# Redesigning an antibody Fv against a DUF2283 protein

The target is a DUF2283 domain-containing protein from Nocardioidaceae.

Target sequence: MTYDSEANAAYVYLIDSIAPGQVASTQVADIPLDMASINVDFDADDRVLGIEILGVDRILRAETVDAAQDITGHD

Starting Fv, with heavy chain (HC) and light chain (LC) each numbered sequentially: VH: EVQLVESGGGLVQPGGSLRLSCAASGYNFTDLVLNWVRQAPGKGLEWVGWIDAGTGETTYAADFKRRFTFSLDTSKSTAYLQMNSLRAEDTAVYYCAKDVTRLSTGQSPRPVWGQGTLVTVSS VL: DIQMTQSPSSLSASVGDRVTITCSASQDISKYLNWYQQKPGKAPKVLIYFGKILLSGVPSRFSGSGSGTDFTLTISSLQPEDFATYYCQQDYSDPYTFGQGTKVEIK

Predicted complex (target, then binder):
């Protein structure tokens, strides 16, 4: 799992890496979250590529975030 | 840390030309999609277009397509906006900006805006 | 092109007031809606993306809601530093159009 503290966002990869253009669709979880979102990315064959977690400070435990690879300001 | 710095604004006569620069730092430049946005004095924000610094692909809002051209100098981590046949209505502060990106690409999703550069088109 | 309509165009409010700004899209934009704050002589600053996600460092008195065509920015208790112009922008499809802006002034 990667994490960016400035964007308040995390990503759980279900494959080793995601190539540009590989995400064909994104489904937003129908959950009444306040200022947070859970989104699932699919390839063109409707296979799950990964899970995007927005509003990390609202919905992830600190220990989960601490275990993530921090990519804040990554370049 | 990511930064975008615009330059090249100034006073130009109607019908003239001007090239704006957007210098990027703190990023892998070829990973960026850079937007140009302008704001006329006392007016709202207007999207001009974007350039993909990796592929060179461009998109322009219809009003600018014939007069404005984006380009890159990858060795300087800089994008350019070439403005031709300038009119008084082109008077504005011009911003370059990185939009929100997908964390799935391994990049920071955080949007970044430069400070802007003023272009004045006046006789 | 997707047209973005903000309401109101301006408002006057006192420190401590609850302020609500609305933004309507001419077609469904899902949750691809950003909110900006701009102070005079400064570049716009993104407060909220994806309809309701606060960027780091944005005070918790700011909140966003909505999906599809109707979106709301709320400031729960207005502070002196919040007097600014606010813009919505869709990033669903290019051209990435902005609302006309809402000026929040001190009463």
């Amino acid at each position: 799992m990667t994490y960016d503290s400035e964007a308040n966002a995390a990503y759980v990869y279900l494959i080793d890496s995601i190539a540009p253009g590989q995400v064909a669709s994104t489904q937003v979880a129908d959950i009444p979250l306040d200022m947070a979102s859970i989104n699932v990315d699919f390839d063109a064959d409707d296979r799950v590529l990964g899970i995007e977690i927005l509003g990390v400070d609202r919905i992830l435990r600190a220990e989960t975030v601490d275990a993530a690879q921090d990519i804040t300001g990554h370049d | 840390e990511v930064q975008l710095v615009e330059s090249g604004g100034g006073l130009v006569q109607p019908g003239g030309s001007l090239r704006l620069s957007c210098a990027a730092s703190g990023y892998n430049f070829t990973d960026l999609v850079l937007n140009w946005v302008r704001q006329a004095p006392g007016k709202g924000l207007e999207w001009v277009g974007w350039i993909d610094a990796g592929t060179g692909e461009t998109t322009y809002a219809a009003d600018f397509k014939r007069r404005f051209t984006f380009s890159l100098d990858t060795s300087k981590s800089t994008a350019y906006l070439q403005m031709n046949s300038l009119r008084a209505e082109d008077t504005a502060v011009y911003y370059c900006a990185k939009d929100v990106t997908r964390l799935s690409t391994g990049q920071s999703p955080r949007p970044v805006w430069g400070q802007g550069t003023l272009v004045t088109v006046s006789s | 092109d997707i047209q973005m309509t903000q309401s109101p165009s301006s408002l006057s409010a006192s420190v401590g007031d609850r302020v609500t700004i609305t933004c309507s899209a001419s077609q469904d934009i899902s949750k691809y809606l950003n909110w900006y704050q701009q102070k005079p002589g400064k570049a716009p600053k993104v407060l909220i993306y994806f309809g309701k996600i606060l960027l780091s460092g944005v005070p918790s008195r700011f909140s966003g809601s909505g999906s599809g065509t109707d979106f709301t920015l709320t400031i729960s208790s207005l502070q002196p530093e919040d007097f600014a112009t606010y813009y919505c922008q869709q990033d669903y499809s290019d051209p990435y159009t902005f609302g006309q802006g809402t000026k929040v002034e001190i009463k």

All structures and outcomes here are computed predictions, untested by experiment.

## LC K31F

LC Lys31, in CDR-L1, rests against target Val28. Which way does predicted affinity move with phenylalanine here?

Upward, and this mutant becomes the running best. Phe31 touches the same valine, and a nonpolar ring probably suits it better than a charged side chain does. The gain comes despite HC Glu1 now lying near the like-charged target Glu6.

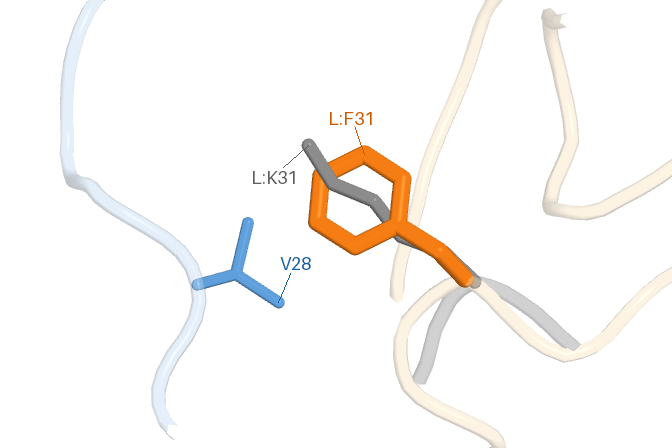
LC K31F beside target Val28, with the old side chain gray, the new one orange and the target blue. Dashes in these pictures mark polar contacts in a single prediction; a bond that most other predictions lack is treated as absent in the text.

## LC F50Y

LC Phe50, in CDR-L2, lies against target Val28, Ser37, Asn39 and Leu54. What would you expect tyrosine's added hydroxyl to do to binding?

Probably weaken it greatly, the prediction says, so Phe50 stays. Tyr50 keeps only the contact with target Leu54, suggesting that this patch has no room or partner for the hydroxyl.

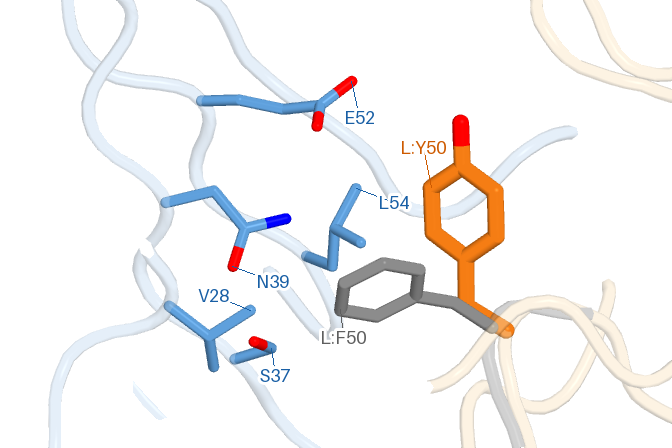
LC F50Y with target Val28, Ser37, Asn39, Glu52 and Leu54.

## LC L55P

LC Leu55, in CDR-L2, touches target Ala7. Does proline bring a gain in affinity?

No, predicted affinity is about the same, and leucine remains. Pro55 merely grazes target Glu6, Ala7 and Asn8, while HC Leu103 loses touch with target Ile71. Neither original contact seems essential.

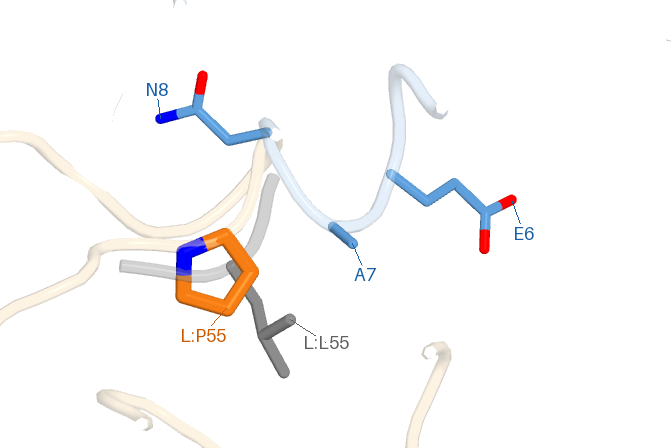
LC L55P with target Glu6, Ala7 and Asn8.

## LC I53Y

LC Ile53, in CDR-L2, nestles against target Ala36, Leu54 and Gly55. Would you call tyrosine here beneficial, detrimental or neutral?

Strongly detrimental to predicted binding, so Ile53 stays. The mutant cannot be placed reliably on the target, leaving its contacts unknown. The ring may be too large for the space isoleucine fills.

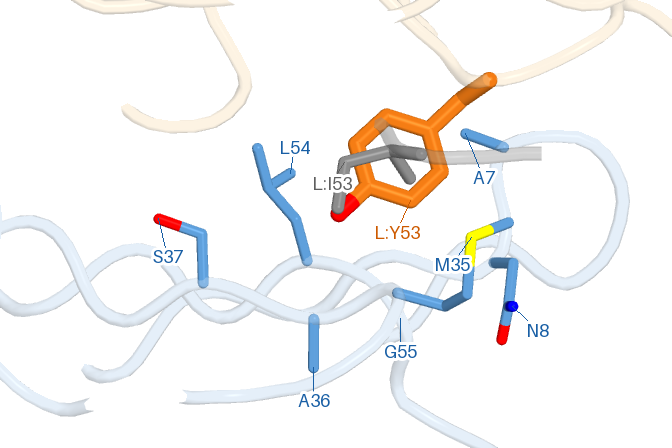
LC I53Y with target residues including Ala36, Leu54 and Gly55.

## HC L103M

HC Leu103, in CDR-H3, sits against target Ala9, Ala10, Tyr11 and Ile71, and its backbone hydrogen-bonds to target Tyr13. Is binding better with methionine, or not?

Better, by prediction, and this is the new running best. Met103 keeps those contacts, reaches target Thr2, Tyr3, Asp4 and Glu52, and adds a backbone hydrogen bond to that glutamate. Its longer, unbranched side chain probably follows the surface more closely.

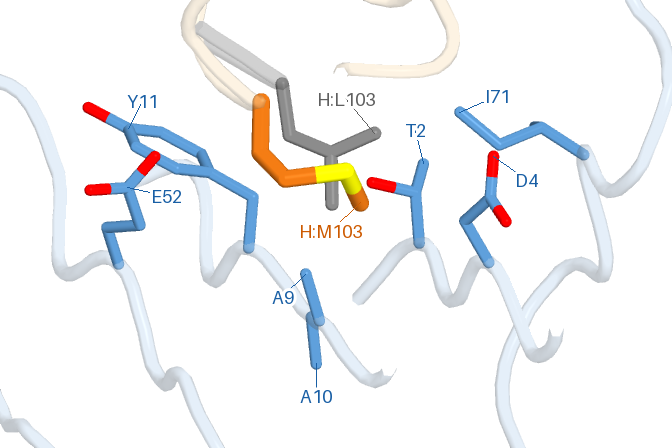
HC L103M with target Thr2, Asp4, Ala9, Ala10, Tyr11, Glu52 and Ile71.

## HC R102Y + HC M103Y + LC K52L

In CDR-H3, HC Arg102 forms salt bridges with target Asp41 and Glu52 and hydrogen-bonds to target Thr26, while HC Met103 covers the patch around target Tyr11. LC Lys52, in CDR-L2, touches target Met35 and hydrogen-bonds to the target backbone at Leu33 and Ala36. Where does predicted affinity go when all three change?

Sharply downward, and the running best stands. HC Tyr102 merely leans on target Glu52, and LC Leu52 touches target Met35 and Ala36 without hydrogen bonds. HC Tyr103 keeps much of the packing and bonds to the target backbone at Asp4 and Ala9. The lost salt bridges and hydrogen bonds are plausible causes, but no replacement is tested alone.

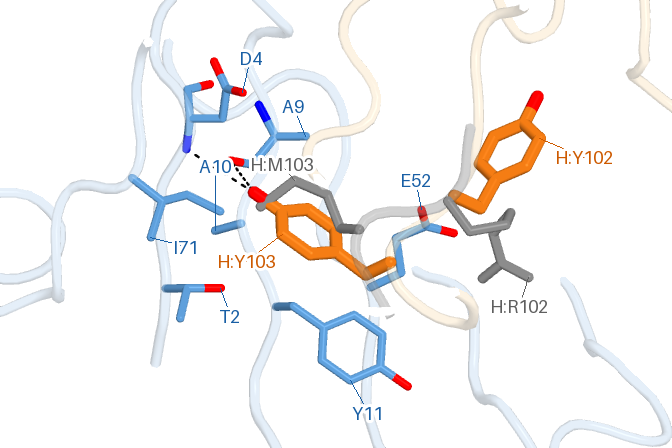
HC R102Y + HC M103Y with target residues including Asp4, Ala9, Tyr11 and Glu52.

## HC D52N

HC Asp52, in CDR-H2, makes no lasting contact with the target. What might removing its charge do to binding?

Probably nothing: the prediction hardly moves, and aspartate stays. Asn52 has no stable contact either, which likely explains the indifference.

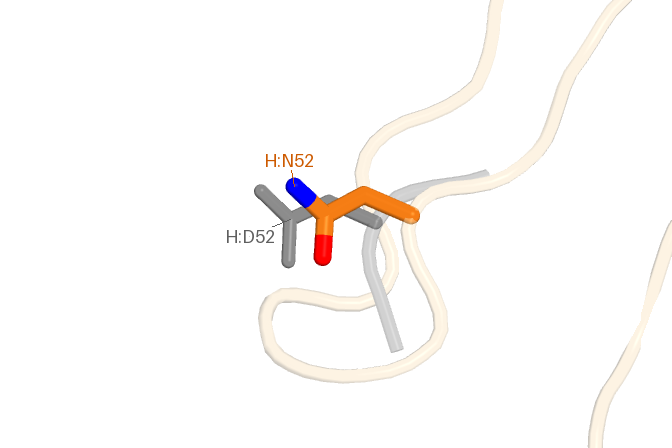
HC D52N, with no target residue near enough to draw.

## HC T105S

HC Thr105, in CDR-H3, only brushes target Tyr13. Does serine raise affinity?

No, predicted affinity is essentially unchanged, so threonine remains. Ser105 brushes the same tyrosine, suggesting that the missing methyl group contributes little.

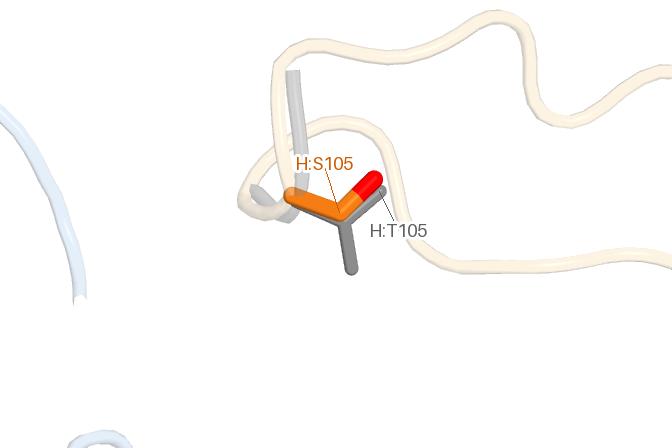
HC T105S, with no target residue close enough to show.

## HC D99F + HC P109A + HC R110A

In CDR-H3, HC Asp99 has no stable target contact, HC Pro109 rests on target Asp4 and Ala7, and HC Arg110 forms a salt bridge with target Glu6. Is replacing them together beneficial, detrimental or neutral?

Beneficial to predicted binding, and all three enter the running best. HC Phe99 still lacks a lasting contact. The HC Ala109 backbone hydrogen-bonds to target Asp4, and HC Ala110 touches target Glu6 and Ala7 without the salt bridge. Elsewhere, HC Ser108 gains contact with target Gly73 and a backbone bond to target His74, HC Asn28 meets target Asp75, and HC Met103 leaves target Thr2.

Alanine has the backbone NH that proline lacks, which may help the loop settle, but no single replacement can take the credit.

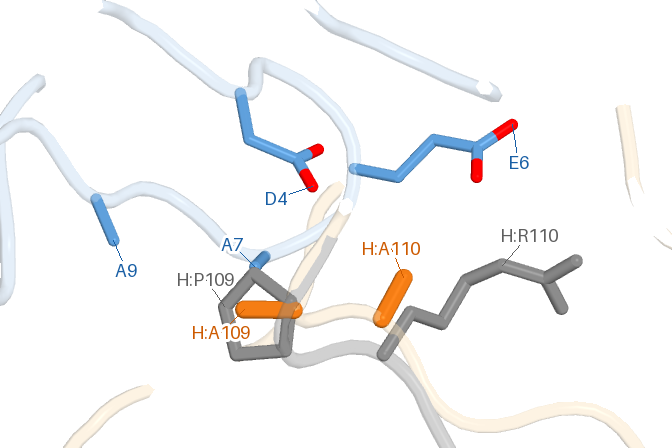
HC P109A + HC R110A with target Asp4, Glu6, Ala7 and Ala9.

## HC L32K

HC Leu32, in CDR-H1, skims target Asp75. Is binding better with a positive charge here?

Not better; it is predicted to be much the same, and leucine stays. Lys32 makes no persistent contact, so a nearby acid is apparently not enough to create a salt bridge.

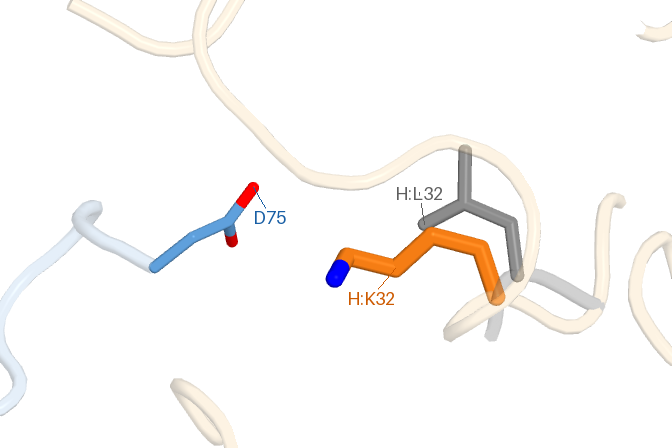
HC L32K with target Asp75.

## LC L54N

LC Leu54, in CDR-L2, touches target Met35 and hydrogen-bonds through its backbone to target Asn8. Which way does asparagine move predicted affinity?

Hardly anywhere, so leucine remains. Asn54 preserves both interactions, though LC Ser63 loses touch with target Met35. The backbone may matter more here than the side chain.

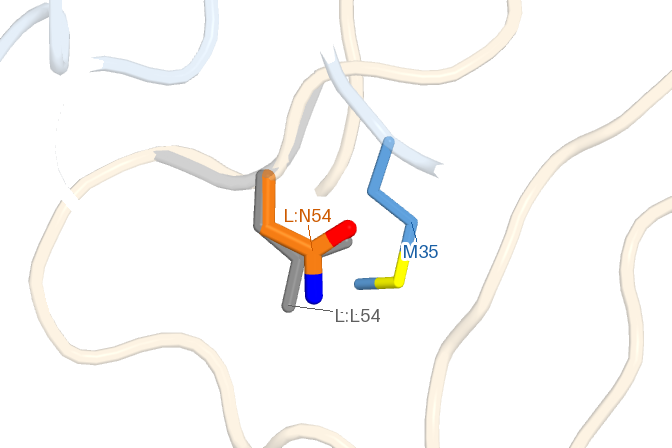
LC L54N with target Met35.

## LC L55Y

LC Leu55 still rests on target Ala7. What would you expect from tyrosine at this CDR-L2 position?

Weaker binding is predicted, and Leu55 stays. Tyr55 also touches target Ala7, while HC Asn28 loses target Asp75. The local contacts do not explain the drop; since proline is tolerated, added bulk is one possibility.

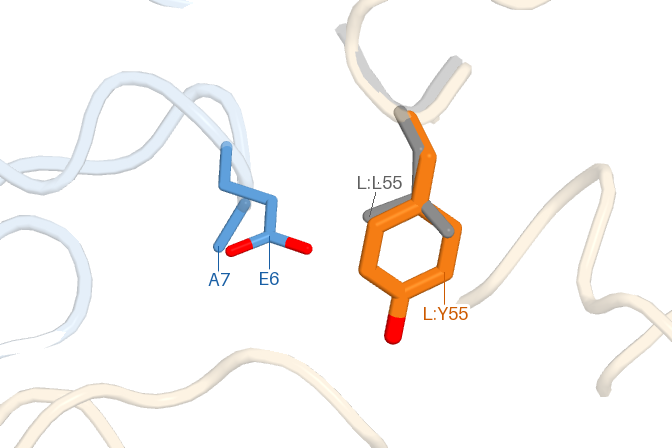
LC L55Y with target Glu6 and Ala7.

## HC R102Q + HC A109L + LC F50N

HC Arg102 pairs with target Asp41 and Glu52, HC Ala109 bonds to target Asp4, and LC Phe50 covers the patch around target Val28 and Leu54. Does this mutant gain affinity?

No, predicted affinity falls steeply, and none of it is kept. HC Gln102 only grazes target Glu52, LC Asn50 scarcely reaches target Asn39 and Leu54, and LC Ile53 loses target Gly55. HC Leu109 keeps its backbone bond and adds contact with target Ala7. New contacts elsewhere, to target Ile18 and Ser5, evidently do not compensate. Losing the salt bridges and aromatic packing is the likely cause, though their shares cannot be separated.

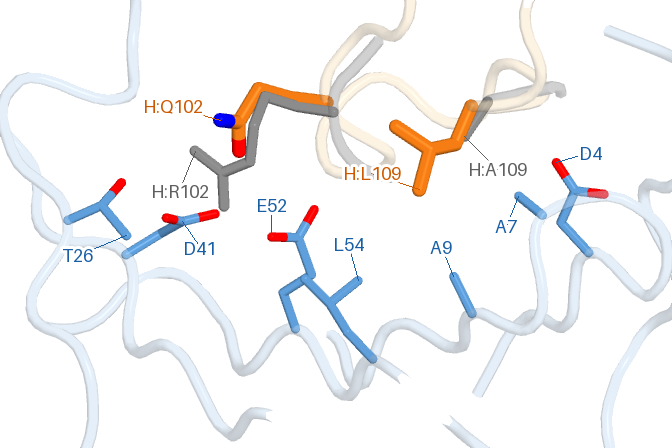
HC R102Q + HC A109L with target residues including Asp4, Ala7, Thr26, Asp41 and Glu52.

## LC Y49Q + LC I53F + LC S56A

Framework residue LC Tyr49 touches target Ala7 and Leu54 and hydrogen-bonds to that alanine's backbone. LC Ile53 meets target Ala36, Leu54 and Gly55, and LC Ser56 pairs backbone to backbone with target Glu6. Is this set beneficial, detrimental or neutral?

Highly detrimental in the prediction, so the running best holds. LC Gln49 loses the hydrogen bond and most of the packing, LC Phe53 trades target Ala36 for Ala7 and Asn8, and LC Ala56 keeps serine's contacts. Nearby, LC Phe50 loses target Ser37, and LC Lys52 loses target Met35 and its bond to target Ala36. A ring at LC position 53 may unsettle the loop, consistent with I53Y, but losing LC Tyr49 could matter as much.

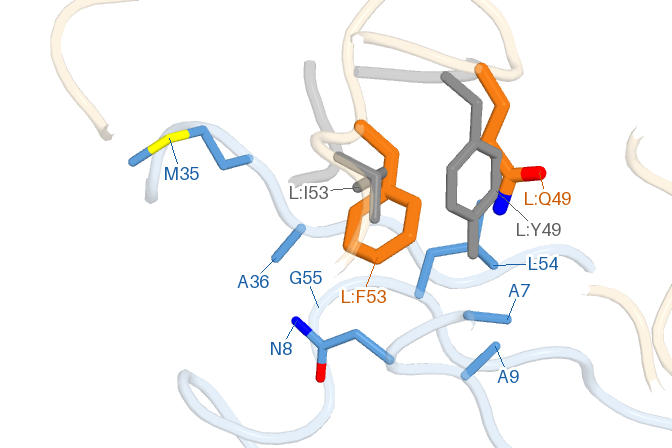
LC Y49Q + LC I53F with target residues including Ala7, Asn8, Ala36, Leu54 and Gly55.

## HC M103P + HC A109P + HC A110R

HC Met103 spreads over the patch around target Ala9 to Tyr11. HC Ala109 and Ala110, which here revert to the starting residues, meet target Asp4, Glu6 and Ala7. Is binding better afterward, or not?

Not better; it is predicted to be worse, and the mutant is dropped. HC Pro103 touches only target Tyr11 and Glu52 and keeps the bond to target Tyr13. HC Pro109 loses the bond to target Asp4, while HC Arg110 regains its salt bridge. HC Asn28 and Ser108 lose packing on target Asp75 and Gly73, respectively. Both the smaller footprint at HC position 103 and the reversions may contribute.

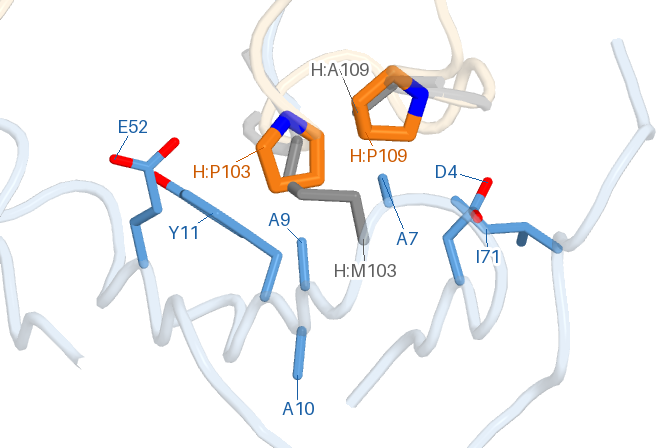
HC M103P + HC A109P with target residues including Asp4, Ala7, Tyr11 and Glu52.

## HC Y27K

HC Tyr27, in CDR-H1, leans on target Asp75. In which direction does lysine move predicted affinity?

Neither; it stays roughly put, and tyrosine is retained. Lys27 only brushes the aspartate, which ends the target sequence and may be too mobile to anchor a salt bridge.

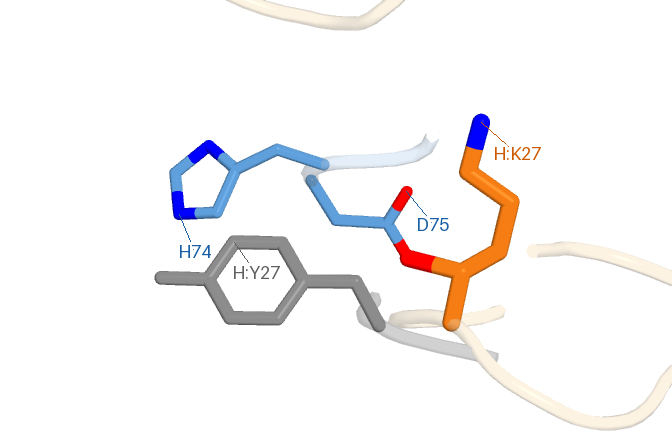
HC Y27K with target His74 and Asp75.

## What this target wants from a binder

The overall best design carries LC K31F + HC D99F + HC L103M + HC P109A + HC R110A. It is predicted to bind far better than the start, with a confidently modelled interface.

Final sequence: VH: EVQLVESGGGLVQPGGSLRLSCAASGYNFTDLVLNWVRQAPGKGLEWVGWIDAGTGETTYAADFKRRFTFSLDTSKSTAYLQMNSLRAEDTAVYYCAKFVTRMSTGQSAAPVWGQGTLVTVSS VL: DIQMTQSPSSLSASVGDRVTITCSASQDISFYLNWYQQKPGKAPKVLIYFGKILLSGVPSRFSGSGSGTDFTLTISSLQPEDFATYYCQQDYSDPYTFGQGTKVEIK

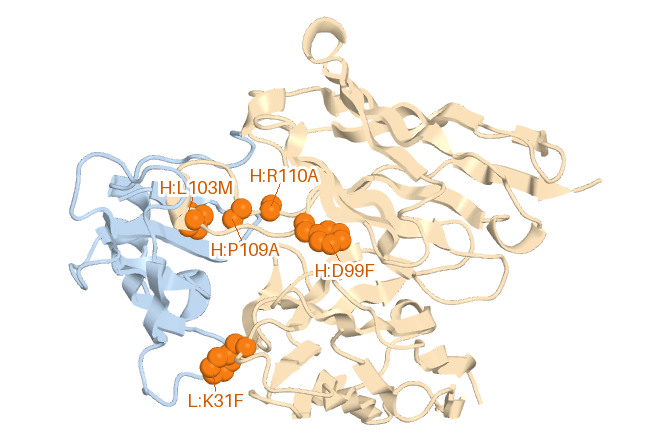
The final complex, with the target pale blue, the binder pale orange and side chains that differ from the start as orange spheres.

The predictions favor an interface carried by CDR-H3 and CDR-L2. In CDR-H3, they favor flexible, nonpolar methionine at HC 103, against target Ala9 to Tyr11. They also favor arginine at HC 102, facing target Asp41 and Glu52, and alanines at HC 109 and 110 alongside phenylalanine at HC 99, although that evidence comes only from combined replacements.

On the light chain, they favor phenylalanines at LC 31 and 50 around target Val28, and compact, aliphatic isoleucine at LC 53. LC Tyr49 and Lys52, which hydrogen-bond to the target backbone, seem worth keeping, though neither is changed alone.

The predictions disfavor polar replacements at LC 50, aromatic rings at LC 53, tyrosine at LC 55, and combinations that remove HC Arg102 or Met103. They show no benefit from lysines near target Asp75, or from conservative changes where the binder scarcely meets the target.